# Tuning a nanobody against an ArsR family regulator

A surface that mixes greasy and polar groups poses two chemical problems at once: a binder must cover the hydrocarbon while compensating any polar group it strips of water. The target here, an ArsR family transcriptional regulator from Acetobacteraceae, presents such a site, with methionines and isoleucines lying among amides and charged side chains.

Target sequence: MSSAVRRALLEDRRWFVLDAIAQMADRRLNADIILMILRNMGRPAGVDDIREDLEHLEREGCVTLERMNVSPGRSLWVATLTAEGLQVRDNTREVPGVALRRPL

Starting nanobody (VHH): QWQLVESGGGLVQAGGSLRLSCTASGFTFSSYIMGWYRQTAGNEREWVAFIFREGITIYADSVKGRFTISRDNAKNTVYLQMNSLKPEDTAVYYCAAGDLNRLVTTGGADYWGQGTPVTVSS

The predicted pose of the binder on its target:
Amino acid sequence: MSSAVRRALLEDRRWFVLDAIAQMADRRLNADIILMILRNMGRPAGVDDIREDLEHLEREGCVTLERMNVSPGRSLWVATLTAEGLQVRDNTREVPGVALRRPL
Amino acid sequence: QWQLVESGGGLVQAGGSLRLSCTASGFTFSSYIMGWYRQTAGNEREWVAFIFREGITIYADSVKGRFTISRDNAKNTVYLQMNSLKPEDTAVYYCAAGDLNRLVTTGGADYWGQGTPVTVSS
Repeated sequence: MSSAVRRALLEDRRWFVLDAIAQMADRRLNADIILMILRNMGRPAGVDDIREDLEHLEREGCVTLERMNVSPGRSLWVATLTAEGLQVRDNTREVPGVALRRPL
Repeated sequence: QWQLVESGGGLVQAGGSLRLSCTASGFTFSSYIMGWYRQTAGNEREWVAFIFREGITIYADSVKGRFTISRDNAKNTVYLQMNSLKPEDTAVYYCAAGDLNRLVTTGGADYWGQGTPVTVSS
């Protein structure tokens, strides 16, 4: 797979992460459900992929992250969409590493 | 007083199709994730499909490719089109409304219907 194709697939996946969070009434969604949504759409992803996407989106100001220990050896990541993140999802703001238009 | 009313269940031969409907009242339908669960005798309810406010859908592996969930926010109605039915799909089907964060943390929906039975004969 070429690096350009791999980068485009990564950027599309990050857009779908924002879209999933935006569809919640309170614009909050945990990473386990984000992963389930992506897999259900036929986009292969692991926990580490979603965590990397969320950290990138946090660095770009698109989400805030809470990281909670829910049981021994398990942590729960909860993402909250910012106003800037919604603009990126709606394609009215650009950030690096996120698709510039609604992916197919 | 909120209400979820299912309809469309019944008896169908294997390979057949049914369309379930669920009409909501008493809450802001368009703000909720809507979904379907099913329950066989002696077992816990299991989720079947969910549809998000703006159209993201997710399906259990056992129904993916055969069932389609959809919603009509103007009619406060969610649908489940069930194609290529198998005897294993025999269950009482329940409409539900909720927040998926609660589904992960608490395992339950906020609102439930009374259920509509579906029987698939071989």

All structures and outcomes below are computed, and none is measured experimentally. Residues are numbered sequentially along each chain, without an antibody numbering scheme. Each variant carries one mutation relative to the current lead, which is initially the starting nanobody.

## 1. Arg53→Gln

Problem: In predicted binding, is Arg53→Gln in CDR2 an improvement or a regression over the current lead?

Solution: A regression. Arg53 hydrogen-bonds to the backbone of target Met24 and rests against target Ala25. With glutamine, no reliable complex is predicted, perhaps because the shorter, neutral side chain serves that backbone less well.

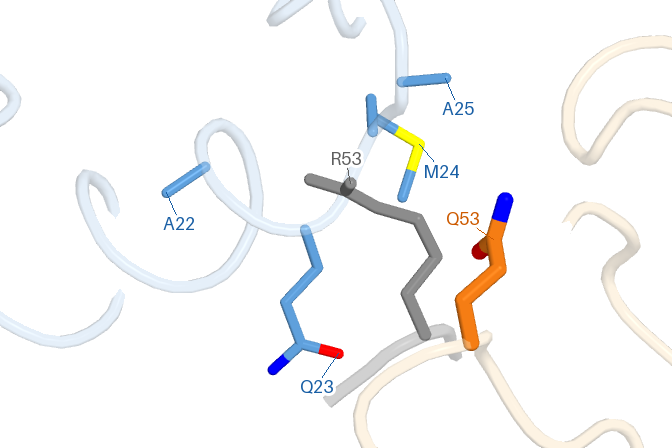
Arg53→Gln beside target Met24 and Ala25, with the old side chain gray, the new one orange and target residues blue. Throughout, dashed lines are the polar contacts of just the one model drawn; the discussion ignores those that don't recur across predictions.

## 2. Glu54→Ser

Problem: Does Glu54→Ser in CDR2 leave predicted binding increased, decreased or unchanged?

Solution: Decreased. Glu54 forms a salt bridge with target Arg89 and meets target Gln23 through packing and a backbone hydrogen bond. The serine variant's placement is uncertain, but losing the charge pair is a plausible cost.

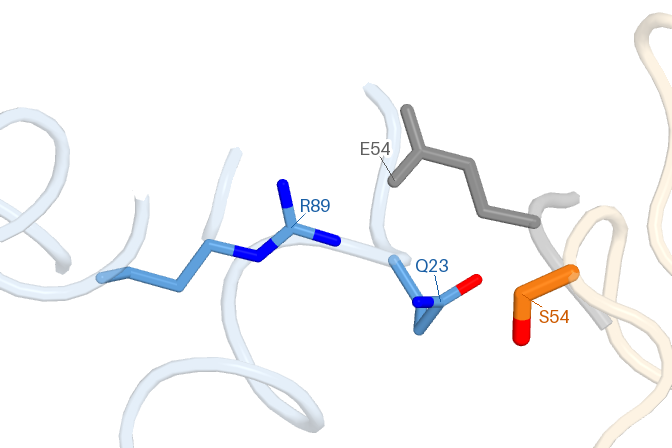
Glu54→Ser with target Gln23 and Arg89.

## 3. Phe52→His

Problem: How does Phe52→His in CDR2 affect modelled affinity?

Solution: Modelled affinity decreases. Phe52 lies against target Gln23, Met24 and Ile37, while the histidine variant has no dependable binding geometry. A more polar ring may be poorly suited to this largely nonpolar spot.

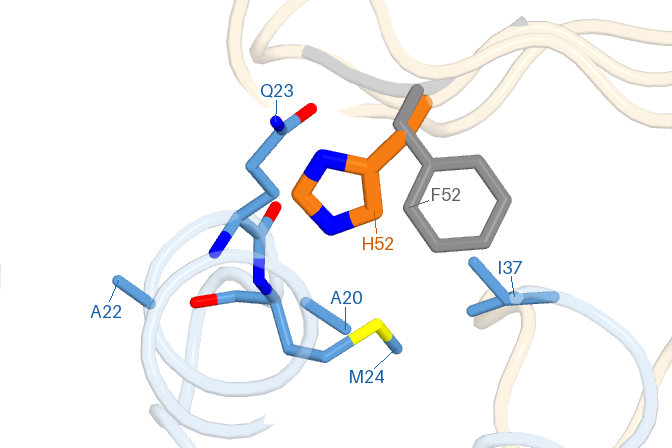
Phe52→His overlaid on the current lead's pose, near target Gln23, Met24 and Ile37.

## 4. Phe52→Gly

Problem: Does Phe52→Gly show enhanced predicted affinity over the current lead?

Solution: Yes, enhanced, and Gly52 is carried forward. The ring's packing against target Gln23, Met24 and Ile37 gives way to a glancing contact with Gln23. Lost contacts cannot explain a gain; possibly glycine's small size or backbone freedom lets CDR2 settle more comfortably.

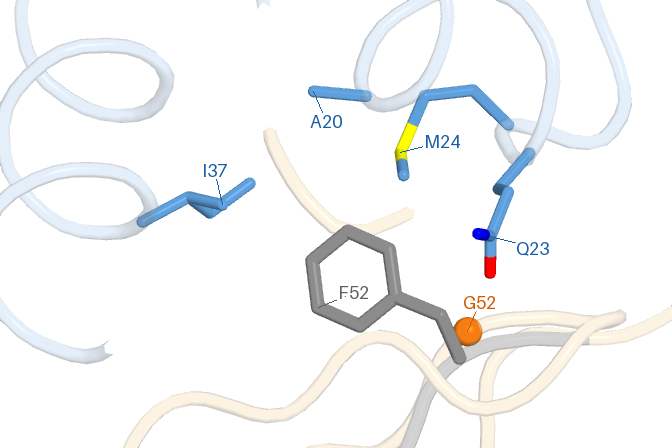
Phe52→Gly with target Gln23, Met24 and Ile37.

## 5. Thr105→Tyr

Problem: Is Thr105→Tyr in CDR3 an improvement or a regression in computed binding?

Solution: Neither; it performs on par, so the current lead keeps Thr105. Threonine only grazes target Ile33, whereas tyrosine packs against target Asn30, and binder Ile56 gains contact with target Met41. Additional contacts do not necessarily make a better design.

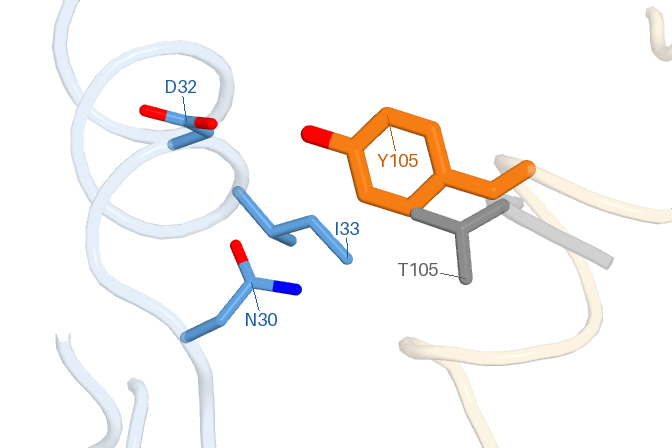
Thr105→Tyr with target Asn30, Asp32 and Ile33.

## 6. Asn101→Trp

Problem: Is predicted binding increased, decreased or unchanged by Asn101→Trp in CDR3?

Solution: Greatly decreased. Asn101 hydrogen-bonds to the backbone of target Arg28 and Asn30 and to the Asn30 side chain, while touching target Leu29. Tryptophan yields no credible complex. Its bulky ring probably cannot reproduce the bonds of a compact amide, which both donates and accepts.

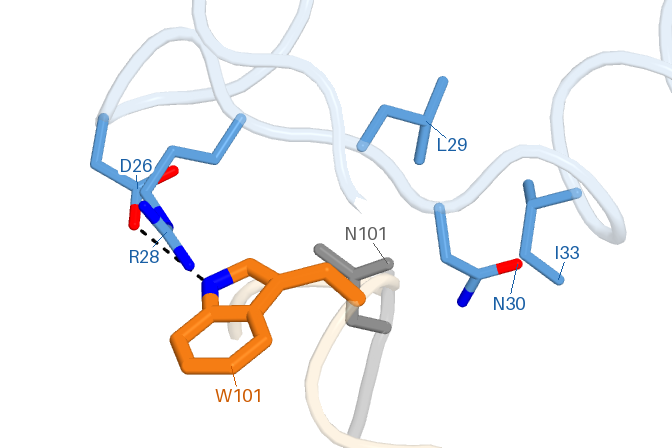
Asn101→Trp with target Arg28, Leu29 and Asn30.

## 7. Ile56→Arg

Problem: What does Ile56→Arg in CDR2 do to expected affinity?

Solution: Expected affinity falls sharply. Ile56 nestles against target Ala20, Gln23 and Ile37, and its backbone hydrogen-bonds to Gln23. The arginine variant cannot be placed with confidence, which suggests that this nonpolar patch resists a long, charged side chain.

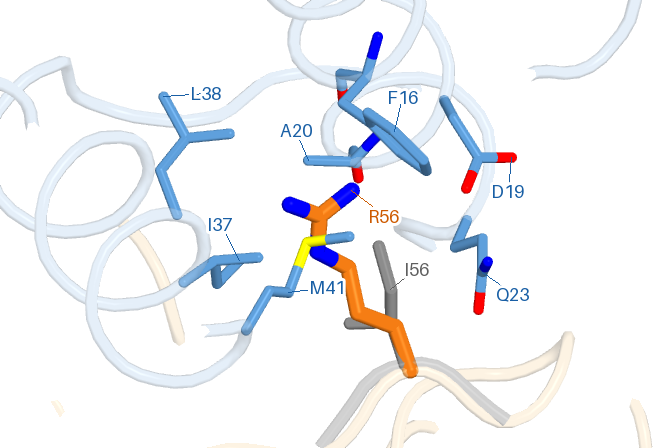
Ile56→Arg superimposed on the current lead's pose, near target Ala20, Gln23, Ile37 and Met41.

## 8. Glu54→Gly

Problem: Does Glu54→Gly enhance modelled affinity?

Solution: No, it is diminished. Glycine preserves the backbone hydrogen bond to target Gln23, but gives up the packing on that residue and the salt bridge with target Arg89. It also removes a negative charge near target Asp19, yet any relief from repulsion seems too small to compensate.

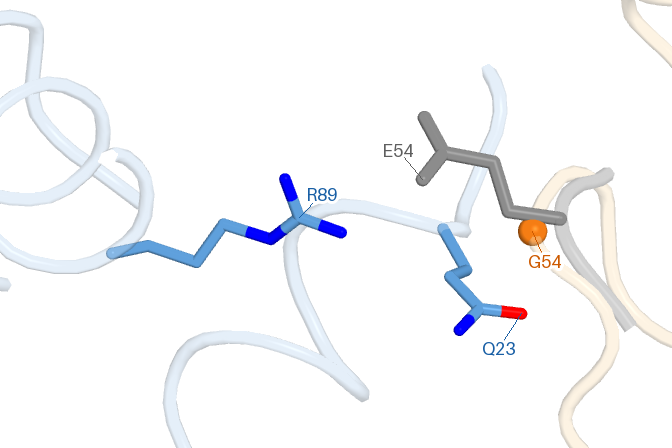
Glu54→Gly with target Gln23 and Arg89.

## 9. Ile58→Leu

Problem: For predicted binding, is Ile58→Leu in CDR2 an improvement or a regression?

Solution: A large improvement, and Leu58 joins Gly52 in the current lead. Both isomers contact target Met36, Ile37 and Asn40. Elsewhere, binder Ile56 now reaches target Met41, and binder Asn101 reaches target Ile33. Moving the side-chain branch one carbon outward may let the whole interface seat more closely.

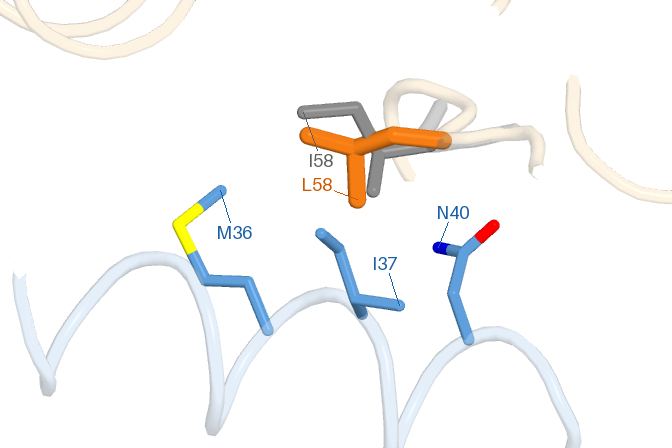
Ile58→Leu with target Met36, Ile37 and Asn40.

## 10. Gly52→Lys

Problem: With Gly52→Lys, is computed binding increased, decreased or unchanged?

Solution: Strongly decreased. Gly52 merely brushes target Gln23, and with lysine no convincing arrangement emerges. The likely difficulty is fitting both bulk and charge beside the target's hydrophobic Met24 and Ile37.

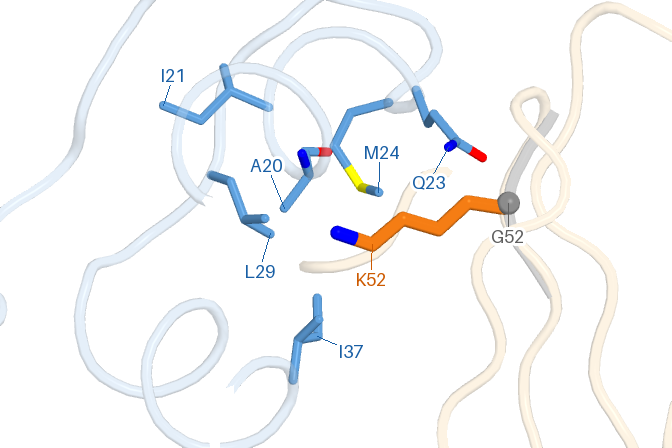
Gly52→Lys overlaid on the current lead's pose, near target Gln23, Met24 and Ile37.

## 11. Leu58→Thr

Problem: What is the effect of Leu58→Thr on predicted affinity?

Solution: Predicted affinity drops steeply. Leucine covers target Met36, Ile37 and Asn40, whereas the threonine variant has no well-defined position on the target. Shorter, more polar and branched next to the backbone, threonine probably covers this helical surface poorly.

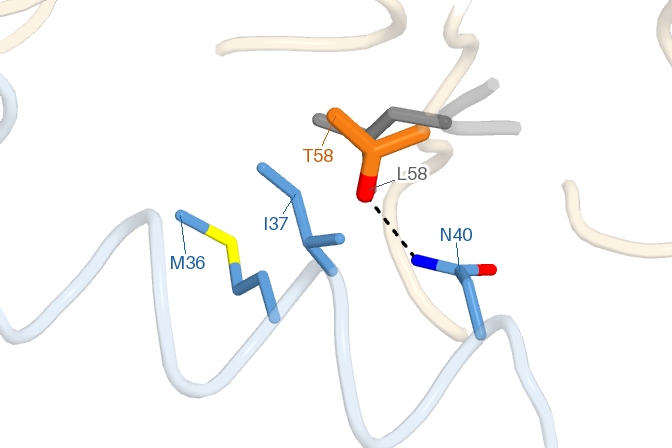
Leu58→Thr with target Met36, Ile37 and Asn40.

## 12. Asn101→Leu

Problem: Is Asn101→Leu expected to enhance affinity over the current lead?

Solution: No, expected affinity is greatly diminished. Asn101 combines hydrogen bonds to target Arg28 and Asn30 with packing against target Leu29 and Ile33. Leucine gives no trustworthy complex. It is similar in size but lacks hydrogen-bonding groups, suggesting that shape alone is insufficient here.

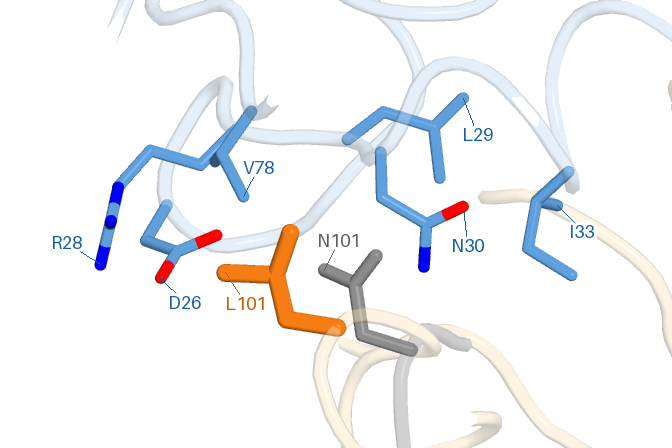
Asn101→Leu with target Arg28, Leu29, Asn30 and Ile33.

## 13. Gly52→Ser

Problem: Is Gly52→Ser an improvement or a regression in modelled binding?

Solution: A large regression. Glycine makes only faint contact with target Gln23, yet serine leaves the binding geometry unresolved. Size alone is an unlikely cause, since the starting design accommodates phenylalanine. An unpartnered hydroxyl or reduced backbone freedom may be responsible.

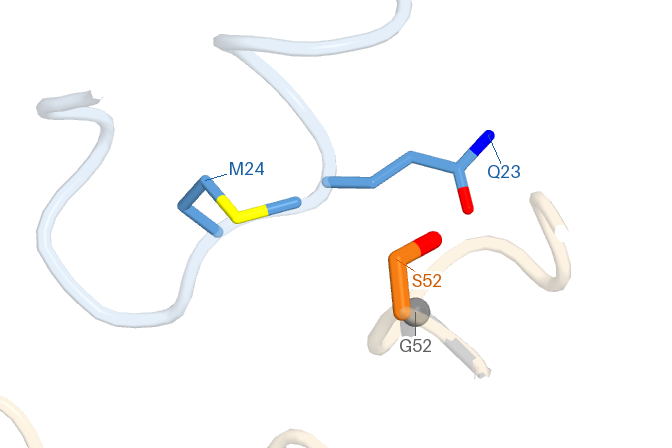
Gly52→Ser superimposed on the current lead's pose, beside target Gln23 and Met24.

## 14. Arg53→Asn

Problem: Does Arg53→Asn increase predicted binding, decrease it or leave it unchanged?

Solution: It decreases it greatly. In the current lead, Arg53 hydrogen-bonds to the backbone of target Ala22, Gln23 and Met24 and packs against target Gln23 and Ala25. Asparagine just skims Gln23, apparently too short to maintain these bonds. Binder Glu54 also ends up near the like charge of target Asp19.

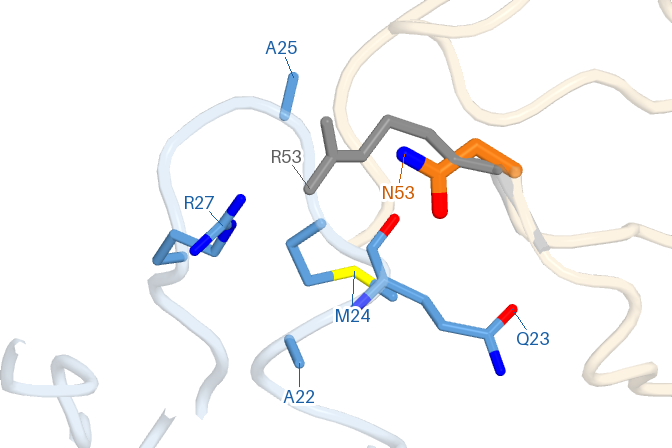
Arg53→Asn with target Ala22, Gln23, Met24 and Ala25.

## 15. Ile56→Asn

Problem: How does computed affinity respond to Ile56→Asn?

Solution: Computed affinity decreases sharply. Ile56 sits among target Ala20, Gln23, Ile37 and Met41, and the asparagine variant finds no reliable placement. As with arginine, the probable cost is putting a polar group where hydrocarbon fits, even though this one is small and neutral.

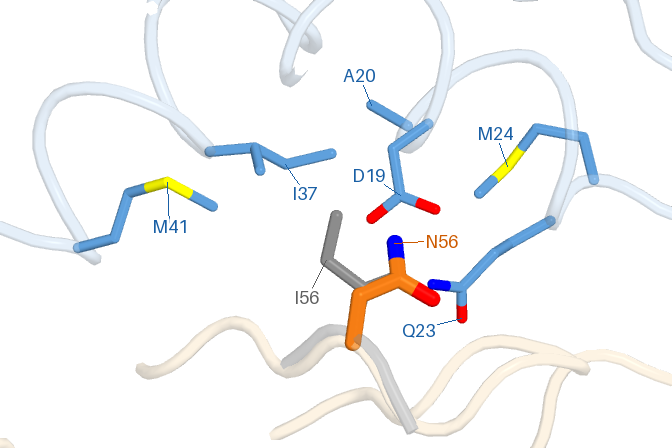
Ile56→Asn overlaid on the current lead's pose, near target Ala20, Gln23, Ile37 and Met41.

## 16. Glu54→Asn

Problem: Does Glu54→Asn show enhanced predicted affinity?

Solution: No, it is much diminished. Glutamate lies against target Gln23 and pairs with target Arg89, while the asparagine complex is too uncertain to interpret. Serine, glycine and asparagine all lack glutamate's charge and reach, which points to the salt bridge as their common loss.

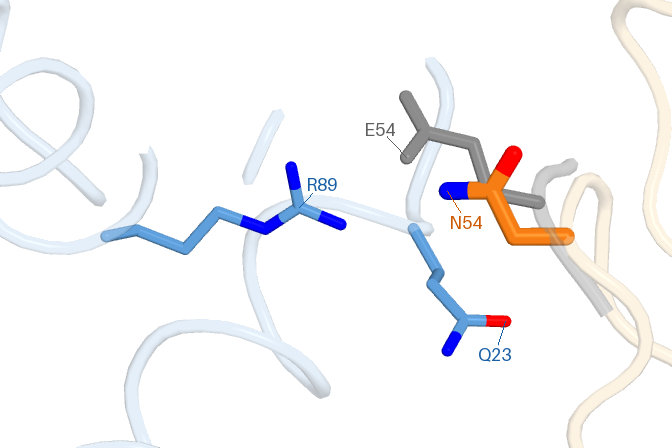
Glu54→Asn with target Gln23 and Arg89.

## 17. Arg53→Phe

Problem: In expected binding, is Arg53→Phe an improvement or a regression?

Solution: A large regression. Arginine bonds to the target backbone from Ala22 to Met24, despite the nearby positive charge of target Arg27. Phenylalanine produces no dependable complex. Together with the glutamine and asparagine results, this suggests a need for both length and hydrogen-bond donors.

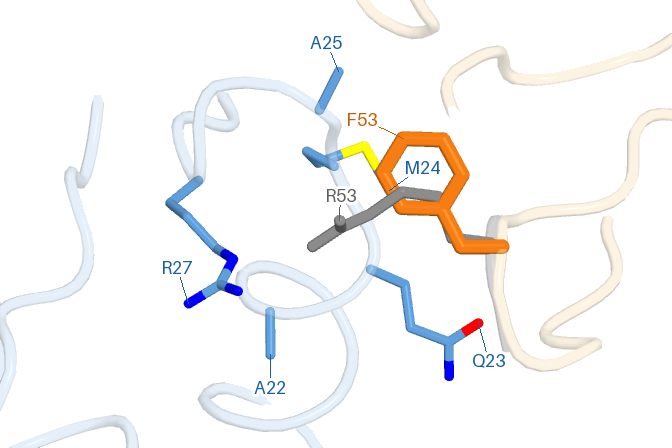
Arg53→Phe with target Ala22, Gln23, Met24 and Arg27.

## 18. Asn101→Met

Problem: Is modelled binding increased, decreased or unchanged after Asn101→Met?

Solution: Greatly decreased. Methionine lacks the amide that links Asn101 to target Arg28 and Asn30, and the variant's orientation on the target is unclear. Even a flexible hydrophobic side chain appears unable to make up for those hydrogen bonds.

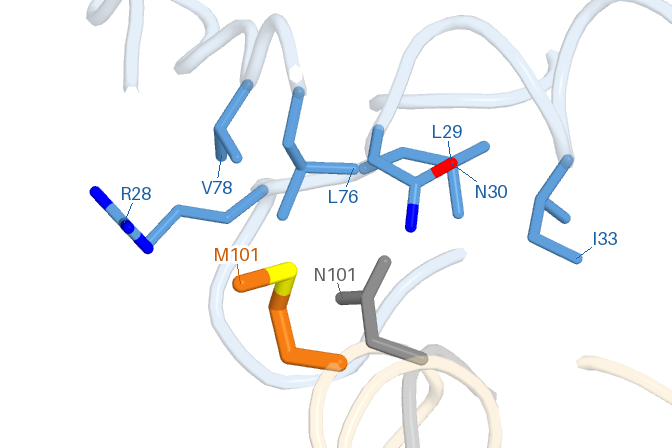
Asn101→Met with target Arg28, Leu29, Asn30 and Ile33.

## 19. Ile33→Val

Problem: What effect does Ile33→Val in the binder's CDR1 have on predicted affinity?

Solution: Predicted affinity increases, and Val33 is carried forward. Both side chains rest on target Met24, so the contacts do not explain the gain. Valine is one carbon smaller and may keep the hydrophobic contact with less crowding.

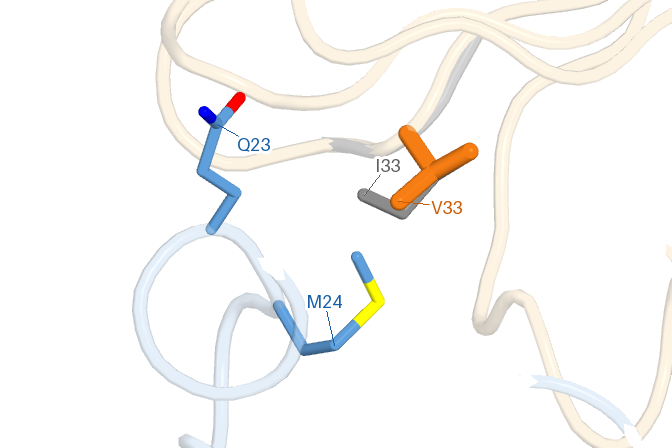
Binder Ile33→Val with target Gln23 and Met24.

## What this target wants from a binder

The best design overall carries Ile33→Val + Phe52→Gly + Ile58→Leu. Its predicted binding is far better than that of the starting nanobody, and its interface is modelled with confidence.

Final sequence: QWQLVESGGGLVQAGGSLRLSCTASGFTFSSYVMGWYRQTAGNEREWVAFIGREGITLYADSVKGRFTISRDNAKNTVYLQMNSLKPEDTAVYYCAAGDLNRLVTTGGADYWGQGTPVTVSS

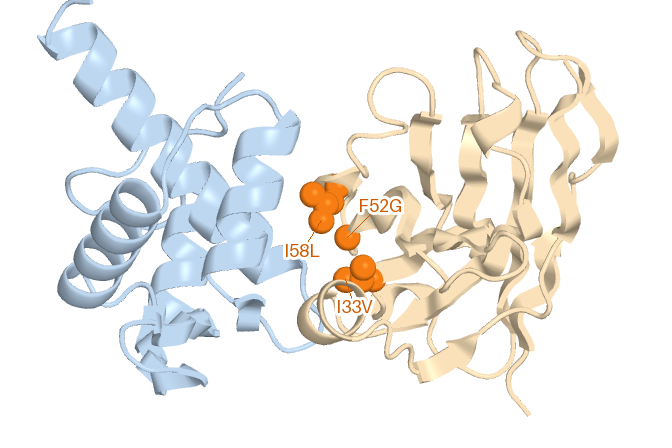
The whole final complex, with the target pale blue, the binder pale orange and the side chains that differ from the start as orange spheres.

The predictions favor an interface carried by CDR2 and CDR3, with specific polar side chains at three binder positions. Arg53 offers a long hydrogen-bond donor to the backbone around target Met24, Glu54 supplies a negative charge for target Arg89, and Asn101 fits a small amide against the target strand at Arg28 and Asn30. The binder's backbone adds hydrogen bonds to target Gln23 and Asn40.

Between these anchors, the predictions favor well-fitted aliphatic side chains: binder Ile56 against target Ala20, Ile37 and Met41, binder Leu58 against target Met36 and Ile37, and binder Val33 against target Met24. Glycine fares best of the residues tried at binder position 52. Binder Trp47, Leu100 and Val104 add hydrophobic packing, although no variant tests their importance.

The changes to avoid, on these predictions, are polar or charged side chains at binder positions 52, 56 and 58, shorter replacements for Arg53, neutral replacements for Glu54 and hydrophobic replacements for Asn101. The modelled gains come from trimming or reshaping nonpolar side chains while keeping the polar anchors intact.